# Reading a Helical Binder Against a DUF2087 Domain

## The surface under the binder

The binder covers a patch of helices and one loop on a DUF2087 domain-containing protein from the tapeworm *Schistocephalus solidus*. The patch has three characters. One side is rich in arginine and lysine, with a few acidic residues among them. The middle is greasy and centers on a tryptophan. The far side is a loop that leads into a helix bearing leucines.

Structures and outcomes here are all computed; no experiment stands behind any of them.

Target: MPWVARAALKSRRQHAGKSVVDFQRHLRVLAWQAYPNESLTELEVRILEKFVDGISRPEIRRQFLRDFPSSRKVALDIARREEAIYTACPLVQVSFPSSFGCH

Starting binder: SKKLKKLIKKLKKLLKKLKKLKKKYDDPDIEDEIEEVKDMLKYIRRNPSDEKGQIKMIKEFIQKVKNFIDEIKAQ

Predicted starting complex, target first:
């Protein structure tokens, strides 16, 4: 069973229509199942790493690479704020930098 | 298991404390912590185990929630 959850965790990415909150929640449960003997600290690091790697919006991922979040919770807070911006202004989702924004 | 039943009871007690704090403070971090506790309870129900590593991780989680509550009360 842990090996099934590990495989699922390895492949898990944020799907279209799934919020960053729901995405991280699913990663959290998968990590707990995949590594039942790891400490909470180790699990939090795994969740953070998979969250950063699997987030769908490349703009958010680039922000994380420039300024890596100090914790899983900080990563979620940043992603939640950025998701609200990008959802409210779909044109920001193109490959251009977010500096064009929604005018 | 008796160890898991004690941990579940403690998590449920913490959940009640968090819900009271949510009423007193308008802080989205409290709601996030409530959801984490609910997820942990669901995880334990779906994956019952007496493995020492799993028990230790759940105890660490409980301590994290207690620390969070203490921090909220201190502000």
């Amino acid at each position: 069973m842990p090996w099934v959850a590990r495989a699922a965790l390895k492949s898990r990415r944020q799907h279209a229509g799934k919020s960053v909150v729901d995405f991280q929640r699913h990663l959290r449960v998968l990590a707990w199942q995949a590594y039942p003997n790891e400490s909470l600290t180790e699990l939090e690091v795994r969740i953070l790493e998979k969250f950063v790697d699997g987030i769908s919006r490349p703009e958010i991922r680039r922000q994380f690479l420039r300024d890596f979040p100090s914790s899983r919770k900080v990563a979620l807070d940043i992603a939640r704020r950025e998701e609200a911006i990008y959802t409210a202004c779909p044109l920001v989702q193109v490959s251009f930098p977010s500096s064009f924004g929604c005018h | 298991s008796k160890k898991l039943k004690k941990l579940i009871k403690k998590l449920k007690k913490l959940l009640k404390k968090l819900k009271k704090l949510k009423k007193k403070y308008d802080d989205p971090d409290i709601e996030d912590e409530i959801e984490e506790v609910k997820d942990m309870l669901k995880y334990i129900r779906r994956n019952p185990s007496d493995e020492k590593g799993q028990i230790k991780m759940i105890k660490e989680f409980i301590q994290k929630v207690k620390n969070f509550i203490d921090e909220i009360k201190a502000q």

The binder is a small protein of three helices. Helix 2 faced the target's basic side with acidic residues: D29, D32, E36 and D39 paired with arginines and lysines. Further along, the binder's M40 and Y43 lay against the target's W32. Helix 3 used M57, E60, F61 and K64 around the target's L40. Helix 1 made no notable contact.

Each candidate below was built on the parent, meaning the best design so far. A candidate predicted to bind better became the next parent; otherwise the parent stayed.

## The charged edge: position 29

The first candidate carried D29Q, on helix 2, and E51S, in the loop before helix 3. The binder's D29 formed a salt bridge with the target's K73 but sat close to D77, another acid. E51 had only slight contact with the target's N37.

Were the binder to take on both mutations, the predicted result would be an improvement in binding, so this candidate became the parent. Q29 kept only a light touch on D77, and S51 still grazed N37. The binder's E33 now paired with K73, and K64 with the target's E44, while F61 lost its contact with L40. A likely reason is that the neutral glutamine removed a repulsion from D77, though E51S came along and may have contributed.

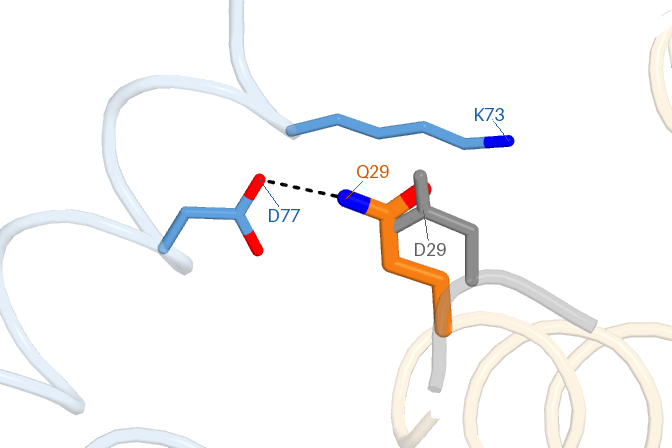
D29Q beside the target's K73 and D77, with the old side chain in gray, the new one in orange and the target's residues in blue. The close-ups each come from a single predicted structure, whose polar contacts are dashed; the description keeps to bonds found in a majority of the models.

## The contact with W32: position 43

The next candidate combined Y43V, on helix 2, with G53L, at the start of helix 3. The binder's Y43 lay against the target's W32 and Q33, and its side chain hydrogen-bonded to the backbone of W32. G53 brushed P36 and N37.

The binder with Y43V and G53L should, by prediction, bind the target far less avidly than the parent, which was kept. V43 still touched W32 and Q33 and added V29, and L53 packed against N37, but K64 lost its hold on L40 and E44. Valine has neither an aromatic ring nor a hydroxyl, which may explain the drop. The paired design cannot separate that from the effect of G53L.

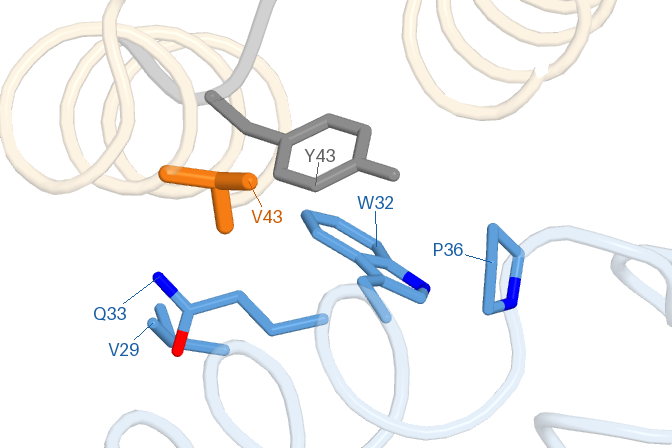
Y43V near the target's V29, W32, Q33 and P36.

Y43F came next, alone. It started from the same tyrosine, with its packing on the target's W32 and Q33 and its hydrogen bond to the W32 backbone.

The binder was altered by Y43F, and its predicted grip on the target was thereby tightened; F43 went into the parent. The ring still packed on W32 and Q33. The hydrogen bond was gone, as was the salt bridge between the binder's K64 and the target's E44. The contacts alone do not explain a gain, but they suggest that the ring matters more here than the hydroxyl.

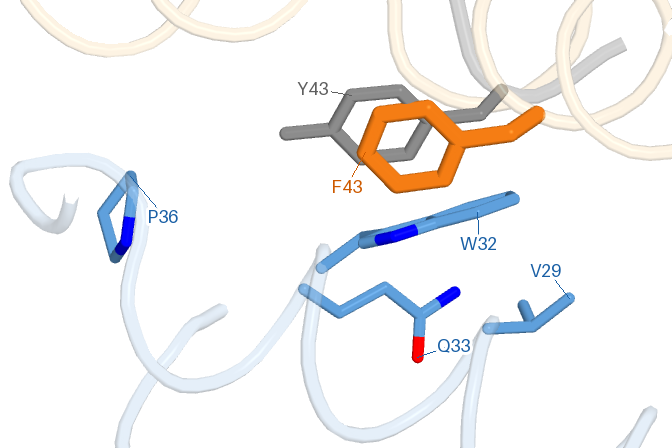
Y43F near the target's V29, W32, Q33 and P36.

A further candidate joined F43A to K64R, on helix 3. In the parent, F43 packed on the target's W32 and Q33, and K64 on L40.

Were the binder to take on this pair, the expected result would be a large loss of binding, and the parent stood. A43 reached only W32. R64 kept L40 and gained a salt bridge with E44, though it also lay near the like-charged R72 and K73. The likeliest weakness is alanine's small size, which leaves W32 poorly covered, but K64R was not tested apart from it.

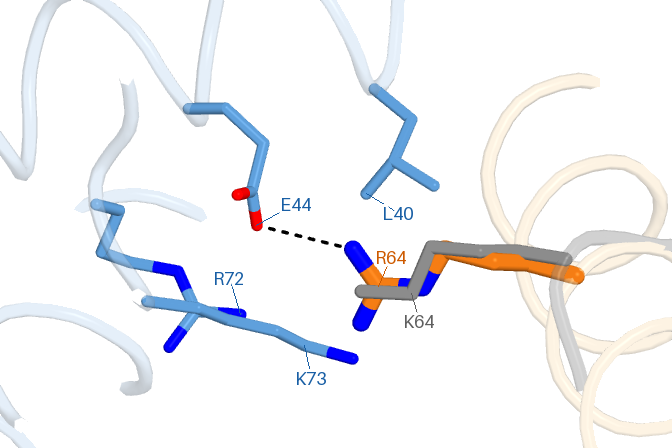
K64R near the target's L40, E44, R72 and K73.

Position 43 changed again in F43L, paired with E60D on helix 3. F43 held its place on the target's W32 and Q33. E60 packed on S39 and L40, and its side chain hydrogen-bonded to the backbone of L40.

The binder with F43L and E60D should bind far less avidly than the parent, according to the model, so neither mutation was kept. L43 packed on V29 and W32 but left Q33. D60 still touched L40 without the hydrogen bond, perhaps because aspartate is one carbon shorter. Either mutation could be behind the loss.

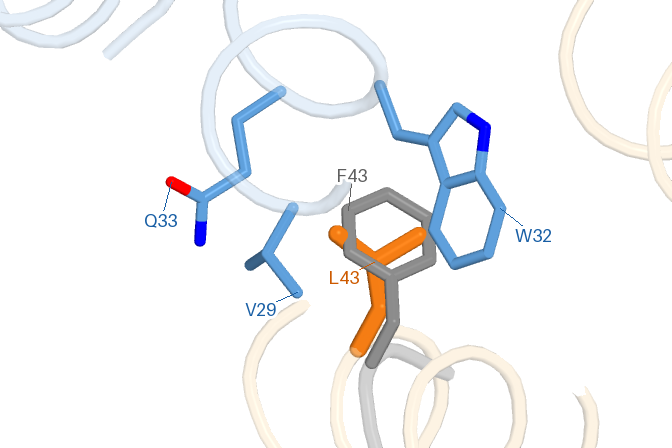
F43L near the target's V29, W32 and Q33.

## Helix 3 over the leucines: position 57

M57V was tried by itself. The binder's M57, on helix 3, spanned the target's W32, L40 and L43.

The binder was altered by M57V, and its grip on the target was, by prediction, greatly loosened. The parent kept its methionine. V57 packed only on L43. Valine is shorter than methionine and probably could not cover the same greasy ground.

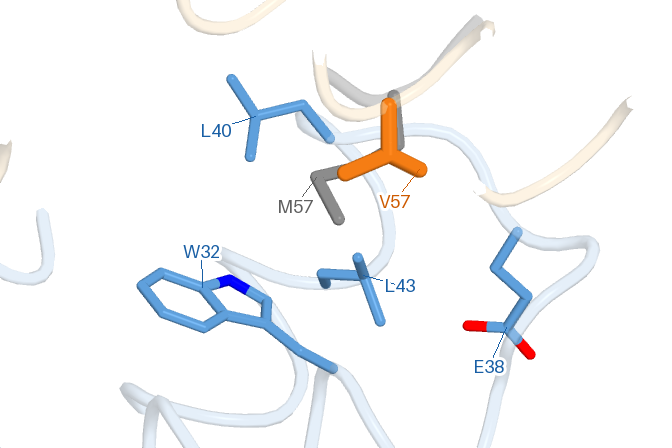
M57V near the target's W32, E38, L40 and L43.

## R25 and the loop: positions 35 and 53

This candidate held E35N, on helix 2, and G53K, on helix 3. The binder's E35 made a salt bridge with the target's R25, and G53 only skimmed P36 and N37.

Were the binder to take on E35N and G53K, the modelled result would be an improvement in binding, and both mutations entered the parent. N35 packed on R25 without the salt bridge, and K53 packed on N37. The binder's Q29 now hydrogen-bonded to D77. In exchange, a backbone hydrogen bond between Q54 and P36 disappeared, and M57 let go of W32. Lysine's longer side chain, reaching N37 where glycine has none, may have helped, but the gain belongs to the pair.

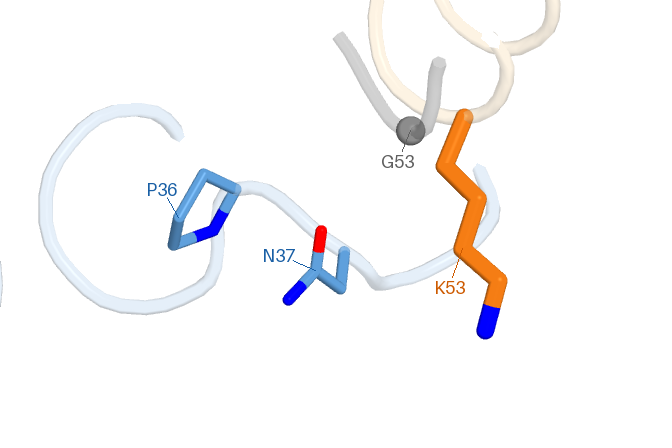
G53K near the target's P36 and N37.

## The rim of the binder

Y25F, in the loop before helix 2, was combined with K38E, on helix 2. Neither Y25 nor K38 had a steady contact with the target.

The binder with Y25F and K38E should bind about as avidly as the parent, by prediction, and the parent was left unchanged. F25 still touched nothing steadily. E38 came only lightly against the target's R25, and the binder's F61 reached W32. Glutamate has the right charge for R25, but so slight a contact probably adds little.

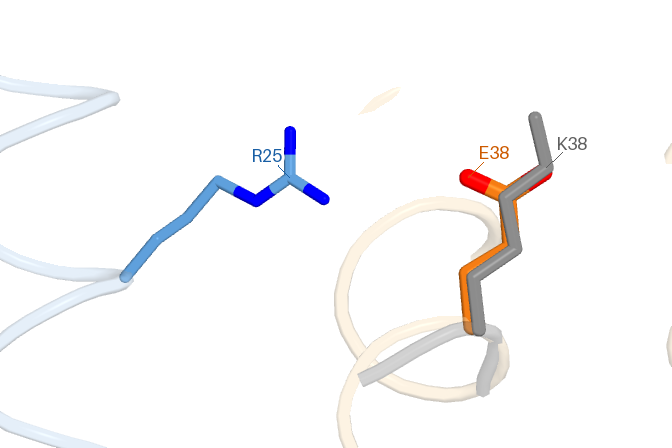
K38E near the target's R25.

P28I and E31Q, both on helix 2, were tried together. The binder's P28 grazed the target's R80, and E31 had no steady contact.

The binder was altered by P28I and E31Q, and its predicted grip on the target was kept about as it was. The parent did not change. I28 now packed on R80, while Q31 remained without a contact. A greasy side chain against a charged residue at the edge likely offers little.

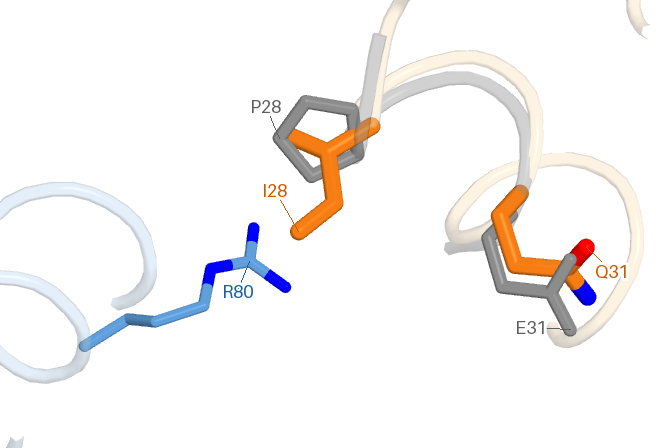
P28I and E31Q, with the target's R80.

## Facing the arginines: position 39

D39W, on helix 2, was paired with K53M, on helix 3. The binder's D39 bridged the target's R25 and R28 and also packed on V29 and W32. K53 packed on N37.

Were the binder to take on D39W and K53M, the predicted result would be a large loss of binding, and the parent held. The model did not settle on a trustworthy arrangement, so no new contacts can be read. Losing a negative charge that faced two arginines is a plausible cause, though K53M may share in it.

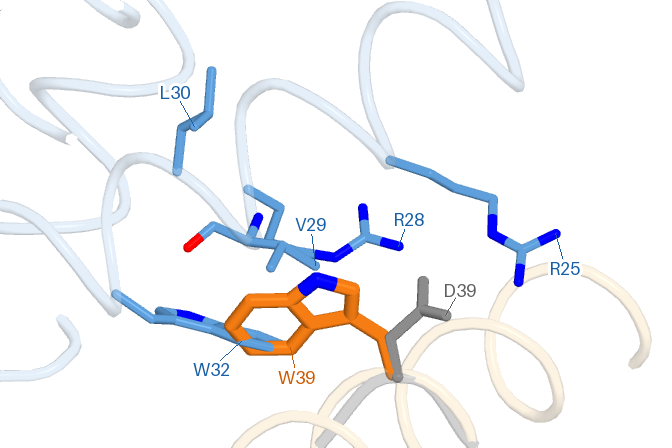
D39W laid onto the earlier design's pose, near the target's R25, R28, V29, L30 and W32.

## Helix 1, and position 38 again

K10Q, on helix 1, was joined to K38E. Neither lysine had a steady contact with the target.

The binder with K10Q and K38E should bind roughly as avidly as the parent, the model suggests, and the parent was retained. Q10 stayed clear of the target, E38 again only grazed R25, and the binder's F61 again packed on W32. Position 10 is probably too remote to matter directly.

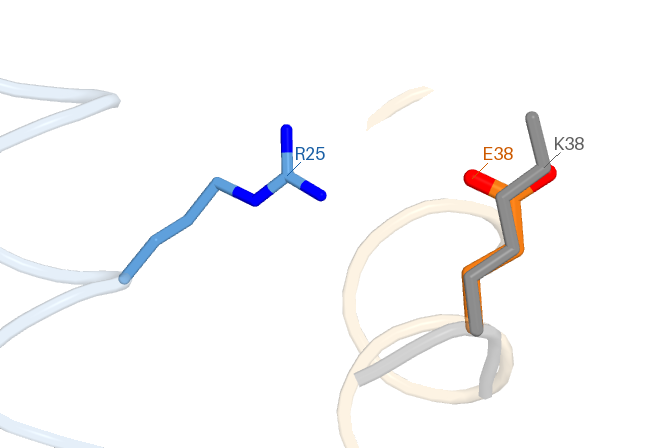
K38E near the target's R25, in the candidate that also carried K10Q.

## Helix 3 beside P36 and N37: positions 54, 53 and 57

Q54E was a single mutation. The binder's Q54, on helix 3, had a slight contact with the target's P36.

The binder was altered by Q54E, and its grip was, by prediction, much loosened, so Q54 stayed in the parent. E54 had the same slight contact with P36. The contacts do not explain so large a drop; the only certain difference is the added negative charge.

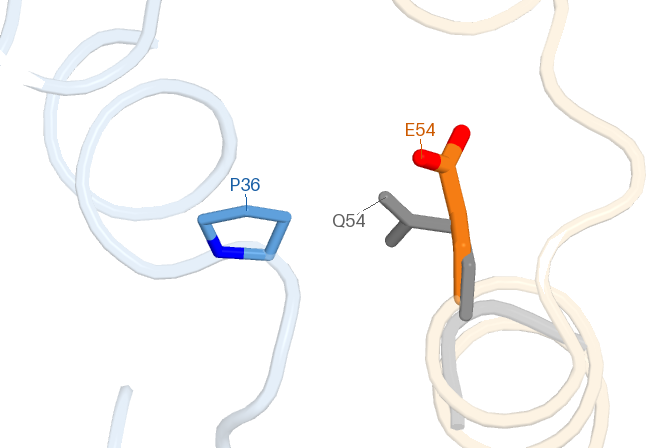
Q54E near the target's P36.

K53D and M57F followed together. The binder's K53 packed on the target's N37, and M57 on L40 and L43.

Were the binder to take on both, the expected result would be a loss of binding, and the parent was kept. D53 only skimmed P36 and N37. F57 packed on W32, S39, L40 and L43, and F61 gained W32. The added packing did not bring a predicted gain. The weaker hold of the shorter D53 may be part of the reason, but the two mutations cannot be told apart.

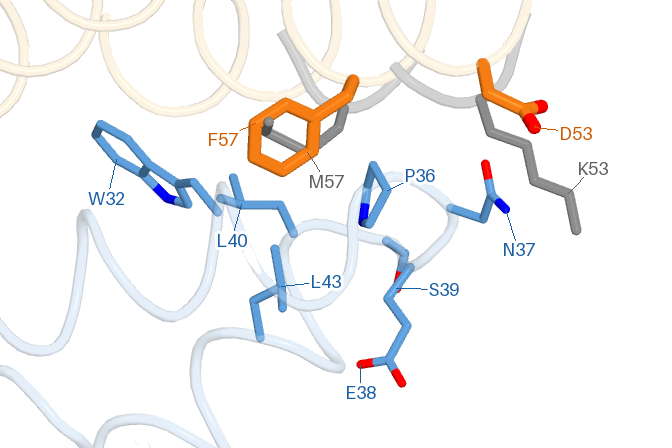
M57F and K53D near the target's W32, P36, N37, E38, S39, L40 and L43.

## Away from the target: positions 19 and 31

K19R, on helix 1, was combined with E31Q, on helix 2. Neither original residue had a steady target contact.

The binder with K19R and E31Q should bind about as avidly as the parent, by prediction, and the parent carried on. R19 and Q31 also made no steady contact, which fits the small effect.

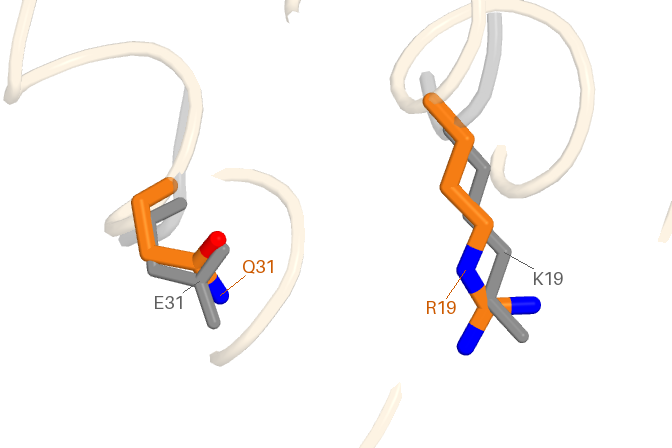
K19R and E31Q, with no target residue close enough to be drawn.

## Charge at positions 35 and 64

N35D, on helix 2, came with K64R, on helix 3. The binder's N35 packed on the target's R25. K64 packed on L40 and paired with E44, close to the like-charged R72.

The binder was altered by N35D and K64R, and its predicted grip was kept much as it was, leaving the parent in place. D35 added a salt bridge with R25. R64 kept its contacts with L40 and E44, but now lay near K73 as well as R72. That extra crowding of positive charge may have offset the new salt bridge.

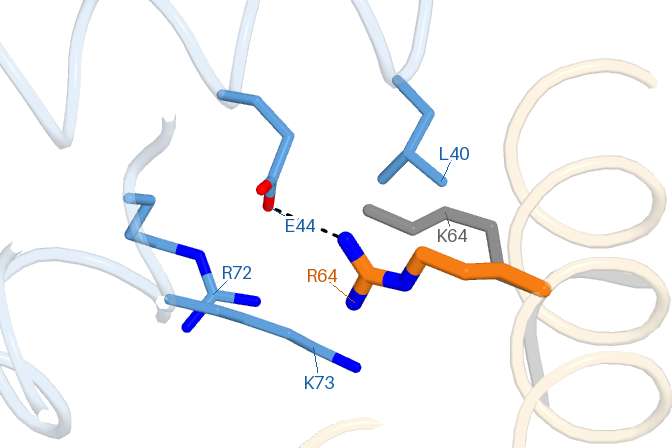
K64R near the target's L40, E44, R72 and K73, in the candidate that also carried N35D.

## Two anchors: positions 40 and 60

M40Q, on helix 2, was paired with E60V, on helix 3. The binder's M40 packed on the target's W32. E60 packed on L40, with its side chain hydrogen-bonded to that residue's backbone.

Were the binder to take on M40Q and E60V, the modelled result would be a large loss of binding, and the parent remained. The whole binder shifted. Q40 packed on V29 and hydrogen-bonded to Q33, while V60 moved onto W32. D32 and E36 now paired with R28, but D32 lost R80 and Q29 lost D77. Valine cannot replace E60's hydrogen bond, a likely weakness, though M40Q may matter as much.

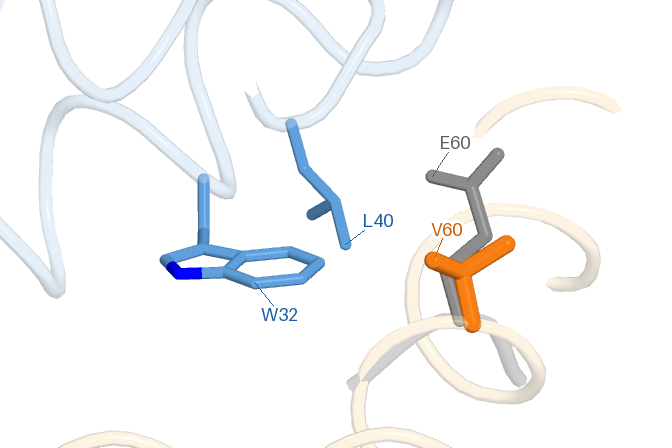
E60V near the target's W32 and L40, with the old binder laid onto the new pose.

## The design that remained

The overall best was the parent carrying D29Q, E35N, Y43F, E51S and G53K. It is predicted to bind far better than the starting design.

Final binder: SKKLKKLIKKLKKLLKKLKKLKKKYDDPQIEDEINEVKDMLKFIRRNPSDSKKQIKMIKEFIQKVKNFIDEIKAQ

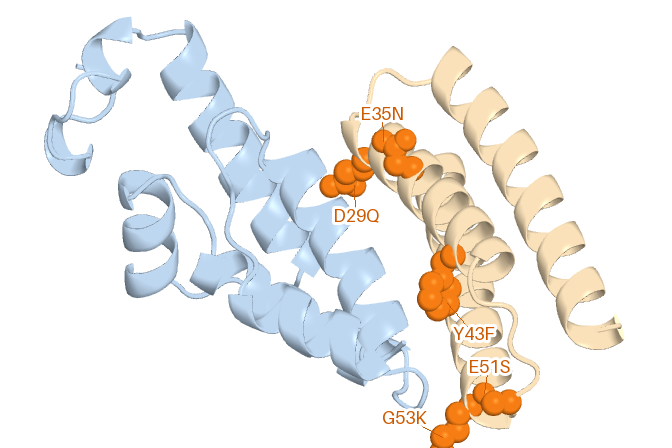
The whole final complex, with the target in pale blue, the binder in pale orange and the side chains that differ from the start as orange spheres.

## What this target wants from a binder

Against the target's W32, the predictions favor an aromatic side chain at binder position 43, with phenylalanine ahead of tyrosine. Valine, alanine and leucine all fared far worse, though each had a companion mutation. M40 also packs on W32; its only replacement, glutamine, failed in company.

Over L40 and L43, they favor methionine at 57. Valine alone was far worse, and phenylalanine did not help when paired with K53D. Glutamate at 60 is worth keeping for its hydrogen bond, since aspartate and valine both appeared in much weaker pairs. Q54 should stay neutral: glutamate alone was costly, for reasons the contacts do not show.

On the basic side, acids suit the places where they meet arginine or lysine, as D39 does with R25 and R28. Near the target's D77, neutral glutamine at 29 looks preferable to aspartate, with the caution that E51S came with it. At 35, asparagine entered with a gain, and aspartate beside K64R was about equal, so another salt bridge to R25 is not clearly needed. Lysine at 53 came in with N35, and its replacements by aspartate and methionine both sat in weaker pairs.

Positions 10, 19, 25, 28, 31 and 38 offered no predicted gain in the pairs tried. The predictions favor spending mutations on the core contacts, and they warn against judging a design by added contacts alone.